# Antibody Recognition of a Bacterial DUF192 Domain-Containing Protein

The target, a DUF192 domain-containing protein: MLFPGCRSIHTIGMRYPIDLVFLDGMGSVVGLRSGLQPFRLALCRKATAVLELACGEVERLGLRPGDQLLWQQQ

The starting antibody Fv, numbered sequentially along each chain: VH: EVQLVQSGAEVKKPGESLKISCKGSGYTFTSSYIGWVRQMPGKGLEWMGIIYPDNSWIRYSPSFQGQVTISADKSISTAYLQWSSLKASDTAMYYCAREGTPGRGYDFWGQGTLVTVSS VL: DIVMTQSPDSLAVSLGERATINCKSSQSLSDSLRPREYLAWYQQKPGQPPKLLIYWASTRASGVPDRFSGSGSGTDFTLTISSLQAEDVAVYYCQQEGYSPFTFGQGTKVEIK

Modelled complex:
Amino acid sequence: MLFPGCRSIHTIGMRYPIDLVFLDGMGSVVGLRSGLQPFRLALCRKATAVLELACGEVERLGLRPGDQLLWQQQ
Amino acid sequence: EVQLVQSGAEVKKPGESLKISCKGSGYTFTSSYIGWVRQMPGKGLEWMGIIYPDNSWIRYSPSFQGQVTISADKSISTAYLQWSSLKASDTAMYYCAREGTPGRGYDFWGQGTLVTVSS
Amino acid sequence: DIVMTQSPDSLAVSLGERATINCKSSQSLSDSLRPREYLAWYQQKPGQPPKLLIYWASTRASGVPDRFSGSGSGTDFTLTISSLQAEDVAVYYCQQEGYSPFTFGQGTKVEIK
Repeated sequence: MLFPGCRSIHTIGMRYPIDLVFLDGMGSVVGLRSGLQPFRLALCRKATAVLELACGEVERLGLRPGDQLLWQQQ
Repeated sequence: EVQLVQSGAEVKKPGESLKISCKGSGYTFTSSYIGWVRQMPGKGLEWMGIIYPDNSWIRYSPSFQGQVTISADKSISTAYLQWSSLKASDTAMYYCAREGTPGRGYDFWGQGTLVTVSS
Repeated sequence: DIVMTQSPDSLAVSLGERATINCKSSQSLSDSLRPREYLAWYQQKPGQPPKLLIYWASTRASGVPDRFSGSGSGTDFTLTISSLQAEDVAVYYCQQEGYSPFTFGQGTKVEIK
């Protein structure tokens, strides 16, 4: 799930962990969170979008800072 | 000019510790990745792991997780590979290599550090 | 772990002839998030560190002669040397960075026939 214009996510009300990918305006990875547990807040000041993934996808794909994804900021 | 200069060859005995170094110059050290690659005598290349010195983001190959430690000191543009207790099977050439952007490959390599572990 | 299998293990090619090296991944290197397949080719001459030839499956690295080309997608990738030169005698490795750990193929030795 992509959240354009966003630099923070909270997990209040969630029942399972997730992975987060923080993106800049060019779709480059500027922050990552693996296995973010329920009842947490995650922020990346450089981000202009956040991509939510299933837990484990950041590790499976080997995502890392500087990765260029297909997303573009709307 | 981008350069990676590794520390000199090492001759060690089993059980000894070792820390080898890889000093980068000619680029912004904190904006690129440093990977470590093992090559045992007469064998192919084995990916050991990678570090992003800016924030110490580190990943290990499962084959090397818990066997070595990858680190960096960004104040002196240097990455490290270390063992707490060497084994004879650690005898190999060890390369560091730079990757500027994920997926663009290792475009600059150190000269290699030969580590020999024998009794 | 993704296994990268190269074929052949070695080949001998006459000067000026075409050399072809195949690399097969145990899983597809394509995904829906990244526009590029993270497949690289390296050349290693005796006593030297590896040298990057190709990245993103088909993009030549800076300073690499145009006789080297990469192709393929998914699980099947190819390095082609269109006109083999004496200085091309080396071992060639593919590597994937699509999925951690970032594995190398076992290598292909290229010799002059």

Every structure and binding effect described here was computed rather than measured.

## 1. Light E97L and light F102Y

In CDR-L3, light Glu97 formed a salt bridge with target Arg64, while light Phe102 lay against target Gly62 and Arg64. When E97L and F102Y were introduced, predicted binding improved.

Leu97 hydrogen-bonded to Arg64 through its backbone, and Tyr102 both touched and hydrogen-bonded to the same arginine. Tyrosine adds a polar tip to an aromatic ring, which may suit this partner, although neither change can be credited alone. Both were carried forward into the parent, the best design so far.

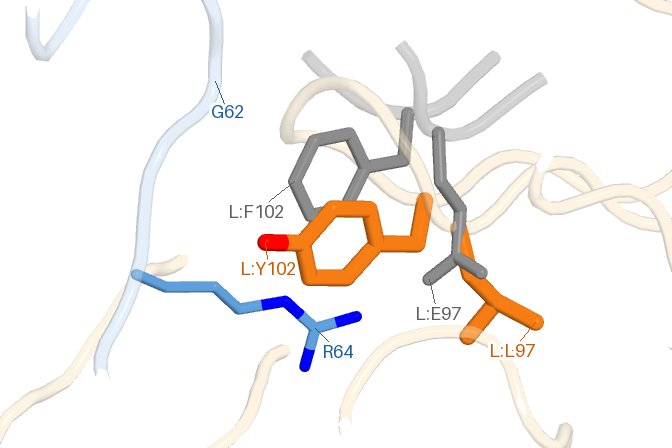
Light F102Y and E97L beside target Gly62 and Arg64, with old side chains gray, new ones orange and target residues blue. Throughout, dashed lines are the polar contacts of just the one model drawn; the description keeps to bonds found in a majority of the models.

## 2. Light D31N

Light Asp31 in CDR-L1 only grazed target Leu61. With D31N included, the binder was predicted to outbind the parent.

Asn31 hydrogen-bonded to the Leu61 backbone, a bond that light Arg34 gave up, and light Leu33 gained contact with target Leu63 and Trp71. Unlike a carboxylate, an amide can donate a hydrogen bond, which probably helped seat the loop. This mutant became the parent.

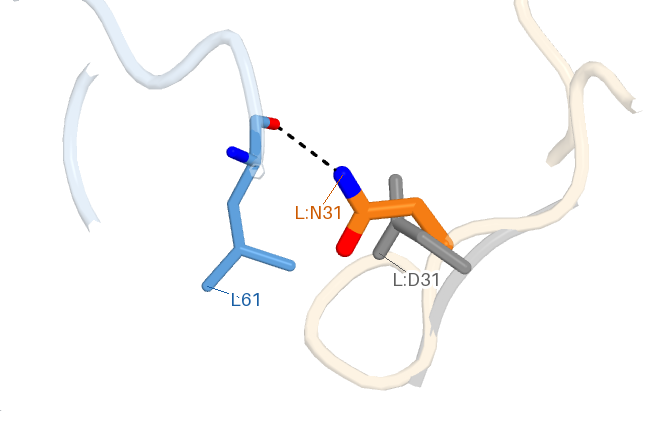
Light D31N beside target Leu61.

## 3. Heavy D54I

Heavy Asp54 in CDR-H2 formed a salt bridge with target Lys46. The binder was changed by D54I, with no net effect on computed binding.

Ile54 found no lasting partner. The lost bridge was apparently worth little, as is common for ion pairs competing with water. The parent was retained.

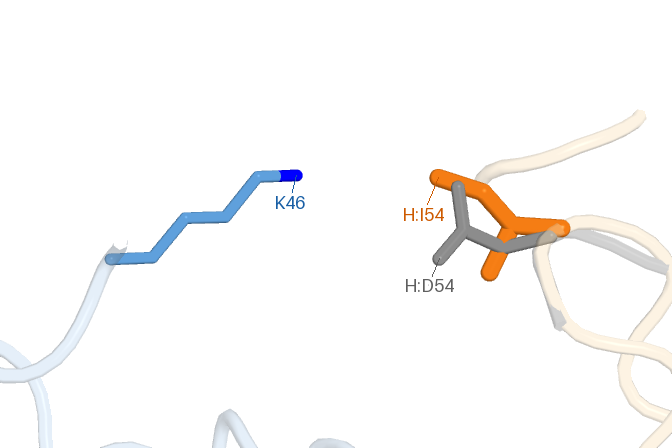
Heavy D54I with target Lys46.

## 4. Light L33M

Light Leu33 in CDR-L1 nestled against target Leu61, Leu63 and Trp71 and shared a backbone hydrogen bond with target Leu70. The L33M mutant matched the parent in predicted binding.

Met33 kept the backbone bond, Leu61 and Trp71, and exchanged Leu63 for target Leu51 and Leu69. This hydrophobic patch seemed to accept either nonpolar side chain. The change was not kept.

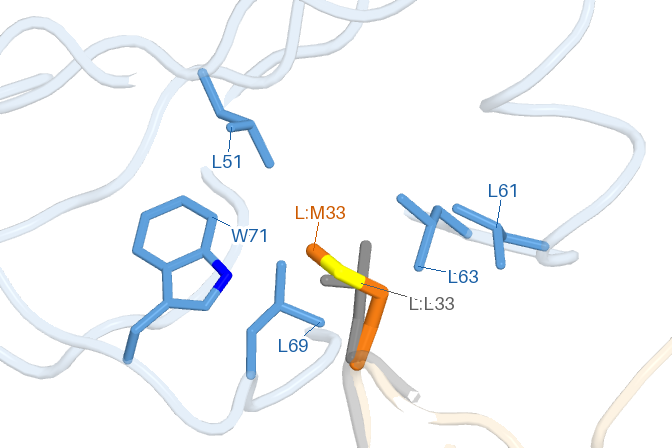
Light L33M among target Leu51, Leu61, Leu63, Leu69 and Trp71.

## 5. Light N31S and light L97E

Light Asn31 bonded to the backbone of target Leu61, and the backbone of light Leu97 bonded to target Arg64. When N31S and L97E entered the parent, modelled binding declined.

Ser31 made no persistent contact, perhaps being too short. The restored Glu97 only brushed Arg64, without recovering its original salt bridge. Either lost hydrogen bond could have mattered, and both changes were dropped.

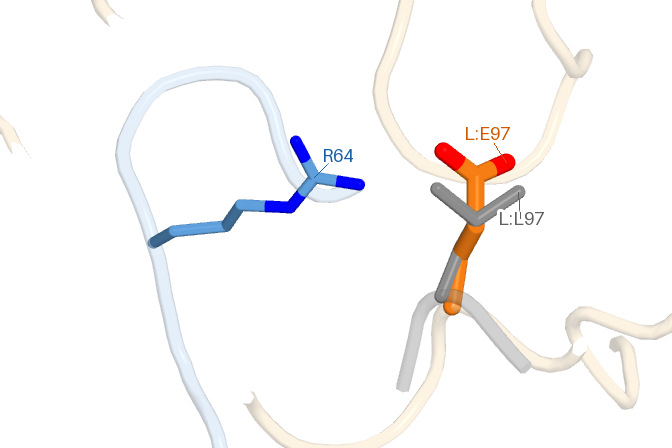
Light L97E with target Arg64.

## 6. Heavy P102H

Heavy Pro102 in CDR-H3 rested against target Arg64, Gly66 and Asp67. With P102H included, the binder was expected to underperform the parent.

His102 hydrogen-bonded to Arg64 and Asp67, but light Leu97 lost its bond to Arg64. The new polar contacts apparently did not make up for the fit of a compact, rigid ring against the target loop. Proline stayed.

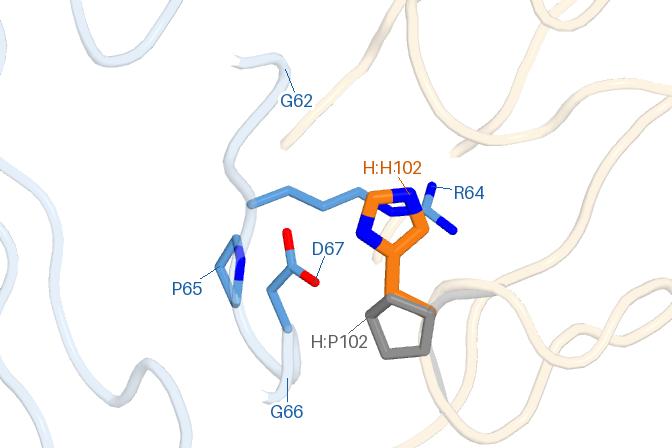
Heavy P102H beside target Gly62 and Arg64 through Asp67.

## 7. Light R34L

Light Arg34 in CDR-L1 formed a salt bridge with target Asp67 and bonded to the backbone of target Gly62. The change R34L followed, leaving predicted binding about level.

Leu34 lay against target Asp67 and Leu69, while light Leu33 lost touch with target Leu63 and Trp71. The new packing may have offset the losses. The parent stood.

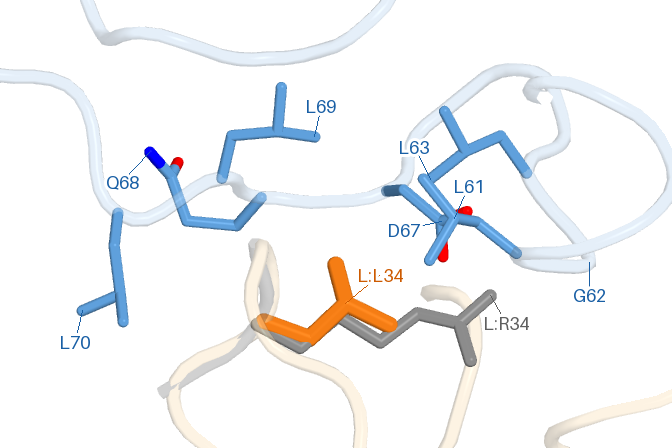
Light R34L near target Gly62, Asp67 and Leu69.

## 8. Light G98Q and light Y99K

In CDR-L3, light Gly98 skimmed target Leu61 and Gly62, and light Tyr99 leaned on both. The mutant with G98Q and Y99K roughly equalled the parent in computed binding.

Gln98 stayed as marginal as the glycine, and Lys99 only grazed target Glu59, Arg60 and Gly62. Light Leu97 also lost its bond to target Arg64. The contacts did not explain why these losses cost so little. Neither change was adopted.

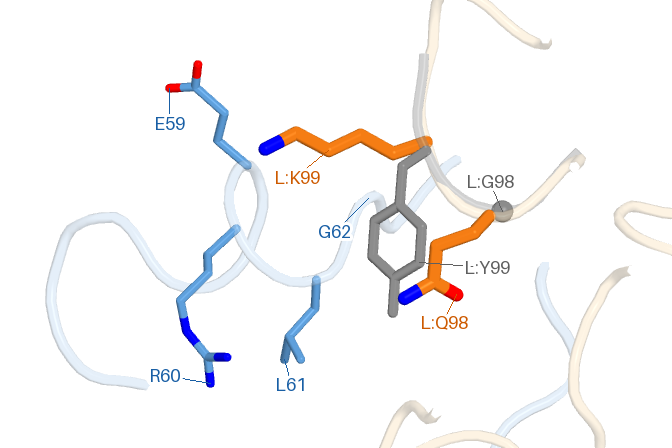
Light Y99K and G98Q near target Glu59, Arg60, Leu61 and Gly62.

## 9. Heavy P102G and light L33E

Heavy Pro102 met target Arg64, Gly66 and Asp67, while light Leu33 covered the hydrophobic patch and bonded to target Leu70. When P102G and L33E were introduced, predicted binding fell sharply.

The binder shifted on the target. Gly102 made a backbone bond with target Pro65, Glu33 left the patch to pair with target Arg60, and heavy Trp57 lost target Arg64 and Pro65. A charge facing nonpolar surface and a looser CDR-H3 were both plausible causes. The pair was discarded.

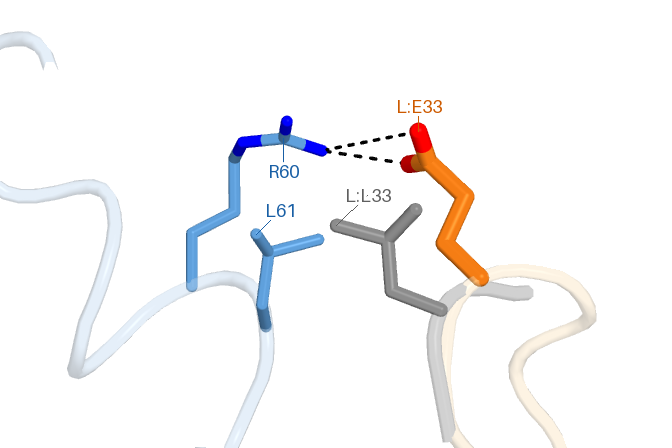
Light L33E near target Arg60 and Leu61, with the parent laid onto the mutant's pose.

## 10. Heavy E99Y and heavy P102E

Heavy Glu99 in CDR-H3 formed a salt bridge with target Arg64, which heavy Pro102 also touched. With E99Y and P102E included, the binder was predicted to fall far short of the parent.

The mutant could not be placed reliably on the target, so its contacts were unknown. Removing the arginine's charge partner along with the proline may have undone the site, but their shares could not be separated. The parent remained.

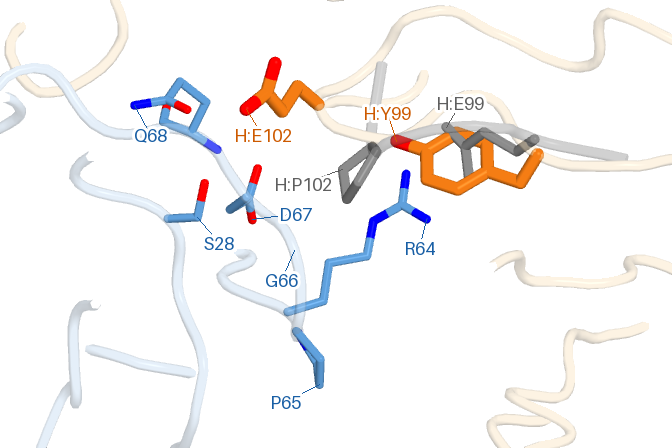
Heavy P102E and E99Y laid onto the parent's pose, near target Ser28 and Arg64 through Gln68.

## 11. Light Y99K

Light Tyr99 lay against target Leu61 and Gly62. This time the binder was changed by Y99K alone, with no net effect on modelled binding.

Lys99 kept contact with Gly62 but not Leu61. As in mutant 8, the aromatic ring appeared dispensable, though lysine offered no advantage and was not kept.

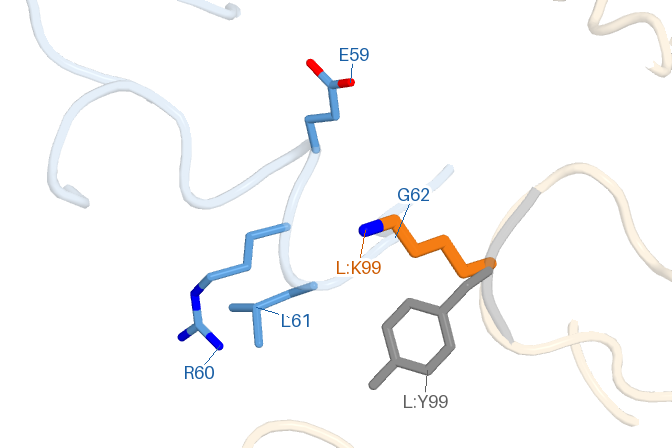
Light Y99K with target Glu59, Arg60, Leu61 and Gly62.

## 12. Heavy Y33W and light L33N

Heavy Tyr33 in CDR-H1 touched target Arg64 and bonded to the backbone of target Pro65. Light Leu33 occupied the hydrophobic patch. The mutant with Y33W and L33N greatly underperformed the parent in predicted binding.

Heavy Trp33 preserved the tyrosine's contacts and added packing against Pro65. Light Asn33 kept its backbone bond with target Leu70 but lost the nonpolar contacts. That loss seemed the likelier cause, although a cost from the bulkier tryptophan could not be excluded. Both were dropped.

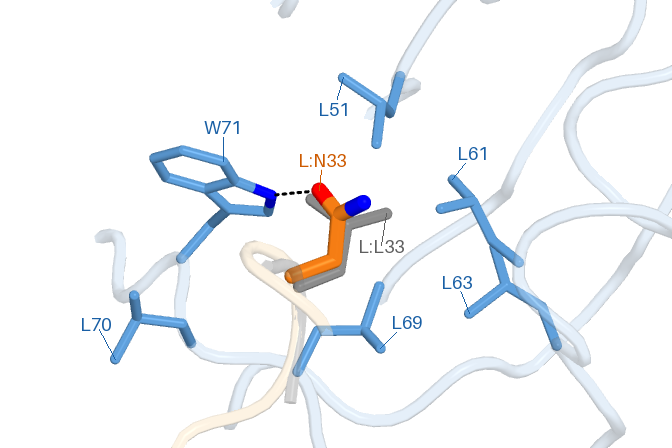
Light L33N among target Leu51, Leu61, Leu63, Leu69, Leu70 and Trp71.

## 13. Heavy P102R

Heavy Pro102 sat against target Arg64, Gly66 and Asp67. When P102R was introduced, computed binding declined steeply.

Arg102 still touched all three, formed a salt bridge with Asp67 and bonded to the backbone of target Gly62. However, it brought positive charge close to Arg64, and heavy Tyr52 and Trp57 lost target Pro65. Repulsion probably compounded the loss of proline's fit already suggested by histidine. The change was rejected.

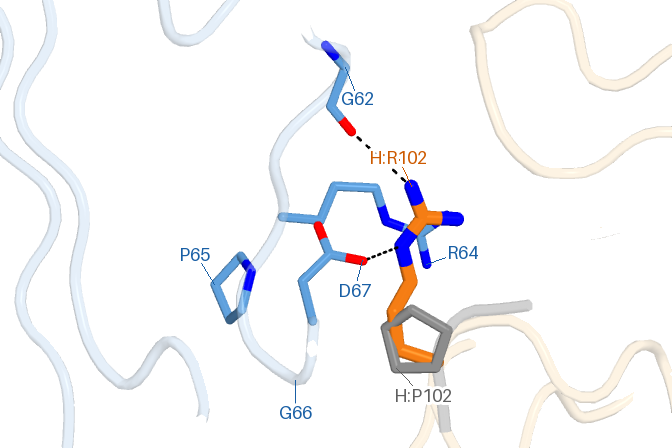
Heavy P102R beside target Gly62 and Arg64 through Asp67.

## 14. Light S32M

Light Ser32 in CDR-L1 made only glancing contact with target Leu70. With S32M included, the binder was expected to track the parent closely.

Met32 engaged Leu70 no more closely, so the added nonpolar surface presumably went unused. Serine was retained.

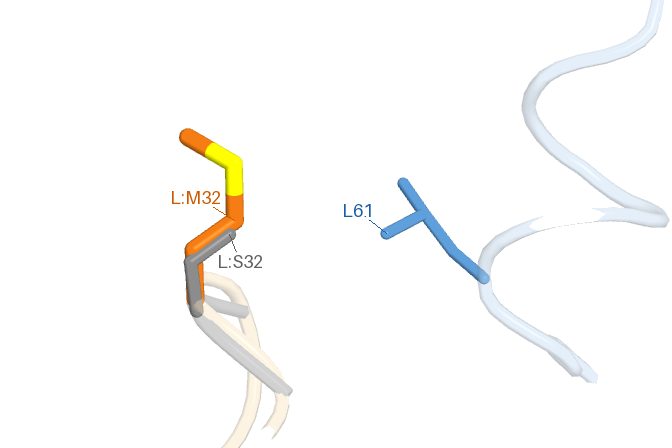
Light S32M with target Leu61.

## 15. Heavy D54Y

Heavy Asp54 paired with target Lys46. The binder was changed by D54Y, and predicted binding held steady.

Tyr54 replaced the salt bridge with a hydrogen bond to the same lysine. Together with D54I, this suggested a position largely indifferent to charge and size. The parent was kept.

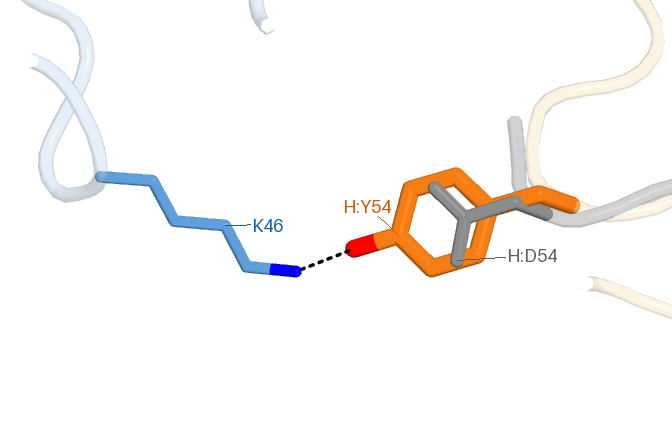
Heavy D54Y with target Lys46.

## 16. Heavy P102E and light Y102H

Heavy Pro102 touched target Arg64, Gly66 and Asp67, while light Tyr102 flanked and hydrogen-bonded to Arg64. The mutant with P102E and Y102H underperformed the parent in modelled binding.

Heavy Glu102 lay against target Asp67 and Gln68, with a backbone bond to Asp67, and light His102 scarcely reached Arg64. Heavy Arg59 and Thr101 gained contacts, but light Arg34 lost its salt bridge and light Leu97 its hydrogen bond. A looser hold on Arg64, from either change, was a likely cause. Neither was kept.

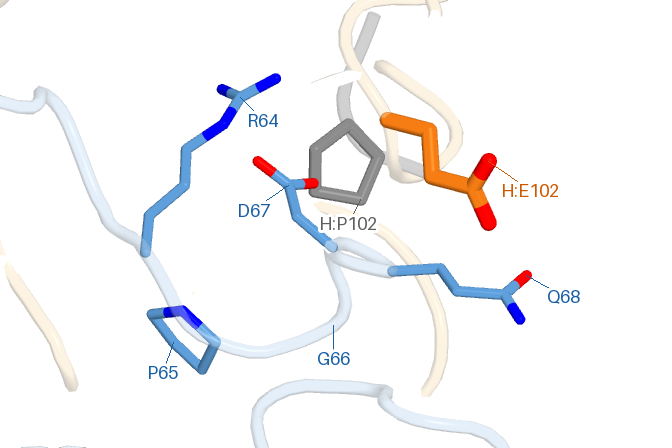
Heavy P102E beside target Arg64 through Gln68.

## What the target wants from a binder

The best design was mutant 2, which carried light D31N, E97L and F102Y. It was predicted to bind far better than the starting Fv, with moderate confidence in its modelled interface.

Its sequence: VH: EVQLVQSGAEVKKPGESLKISCKGSGYTFTSSYIGWVRQMPGKGLEWMGIIYPDNSWIRYSPSFQGQVTISADKSISTAYLQWSSLKASDTAMYYCAREGTPGRGYDFWGQGTLVTVSS VL: DIVMTQSPDSLAVSLGERATINCKSSQSLSNSLRPREYLAWYQQKPGQPPKLLIYWASTRASGVPDRFSGSGSGTDFTLTISSLQAEDVAVYYCQQLGYSPYTFGQGTKVEIK

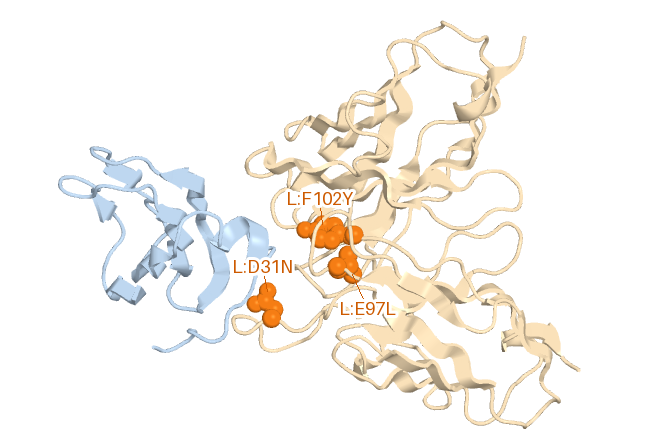
The final complex, with the target pale blue, the binder pale orange and side chains that differ from the start as orange spheres.

The predictions favored enclosing target Arg64 with an acid at heavy 99, a compact proline at heavy 102, and aromatic rings at heavy 33, heavy 57 and light 102. Tyrosine at light 102 was favored together with leucine at light 97. Of these positions, only heavy 102 was tested alone.

In CDR-L1, they favored asparagine at light 31, bonding to the target Leu61 backbone, and a nonpolar leucine or methionine at light 33, facing target Leu61 and Trp71. Heavy 54 and light 32, 34, 98 and 99 tolerated the replacements tried without benefiting.

The predictions argued against replacing heavy Pro102, particularly with a positive charge, even when new hydrogen bonds resulted. On the weaker evidence of paired changes, they also disfavored polar or charged residues at light 33 and the removal of heavy Glu99 or light Tyr102.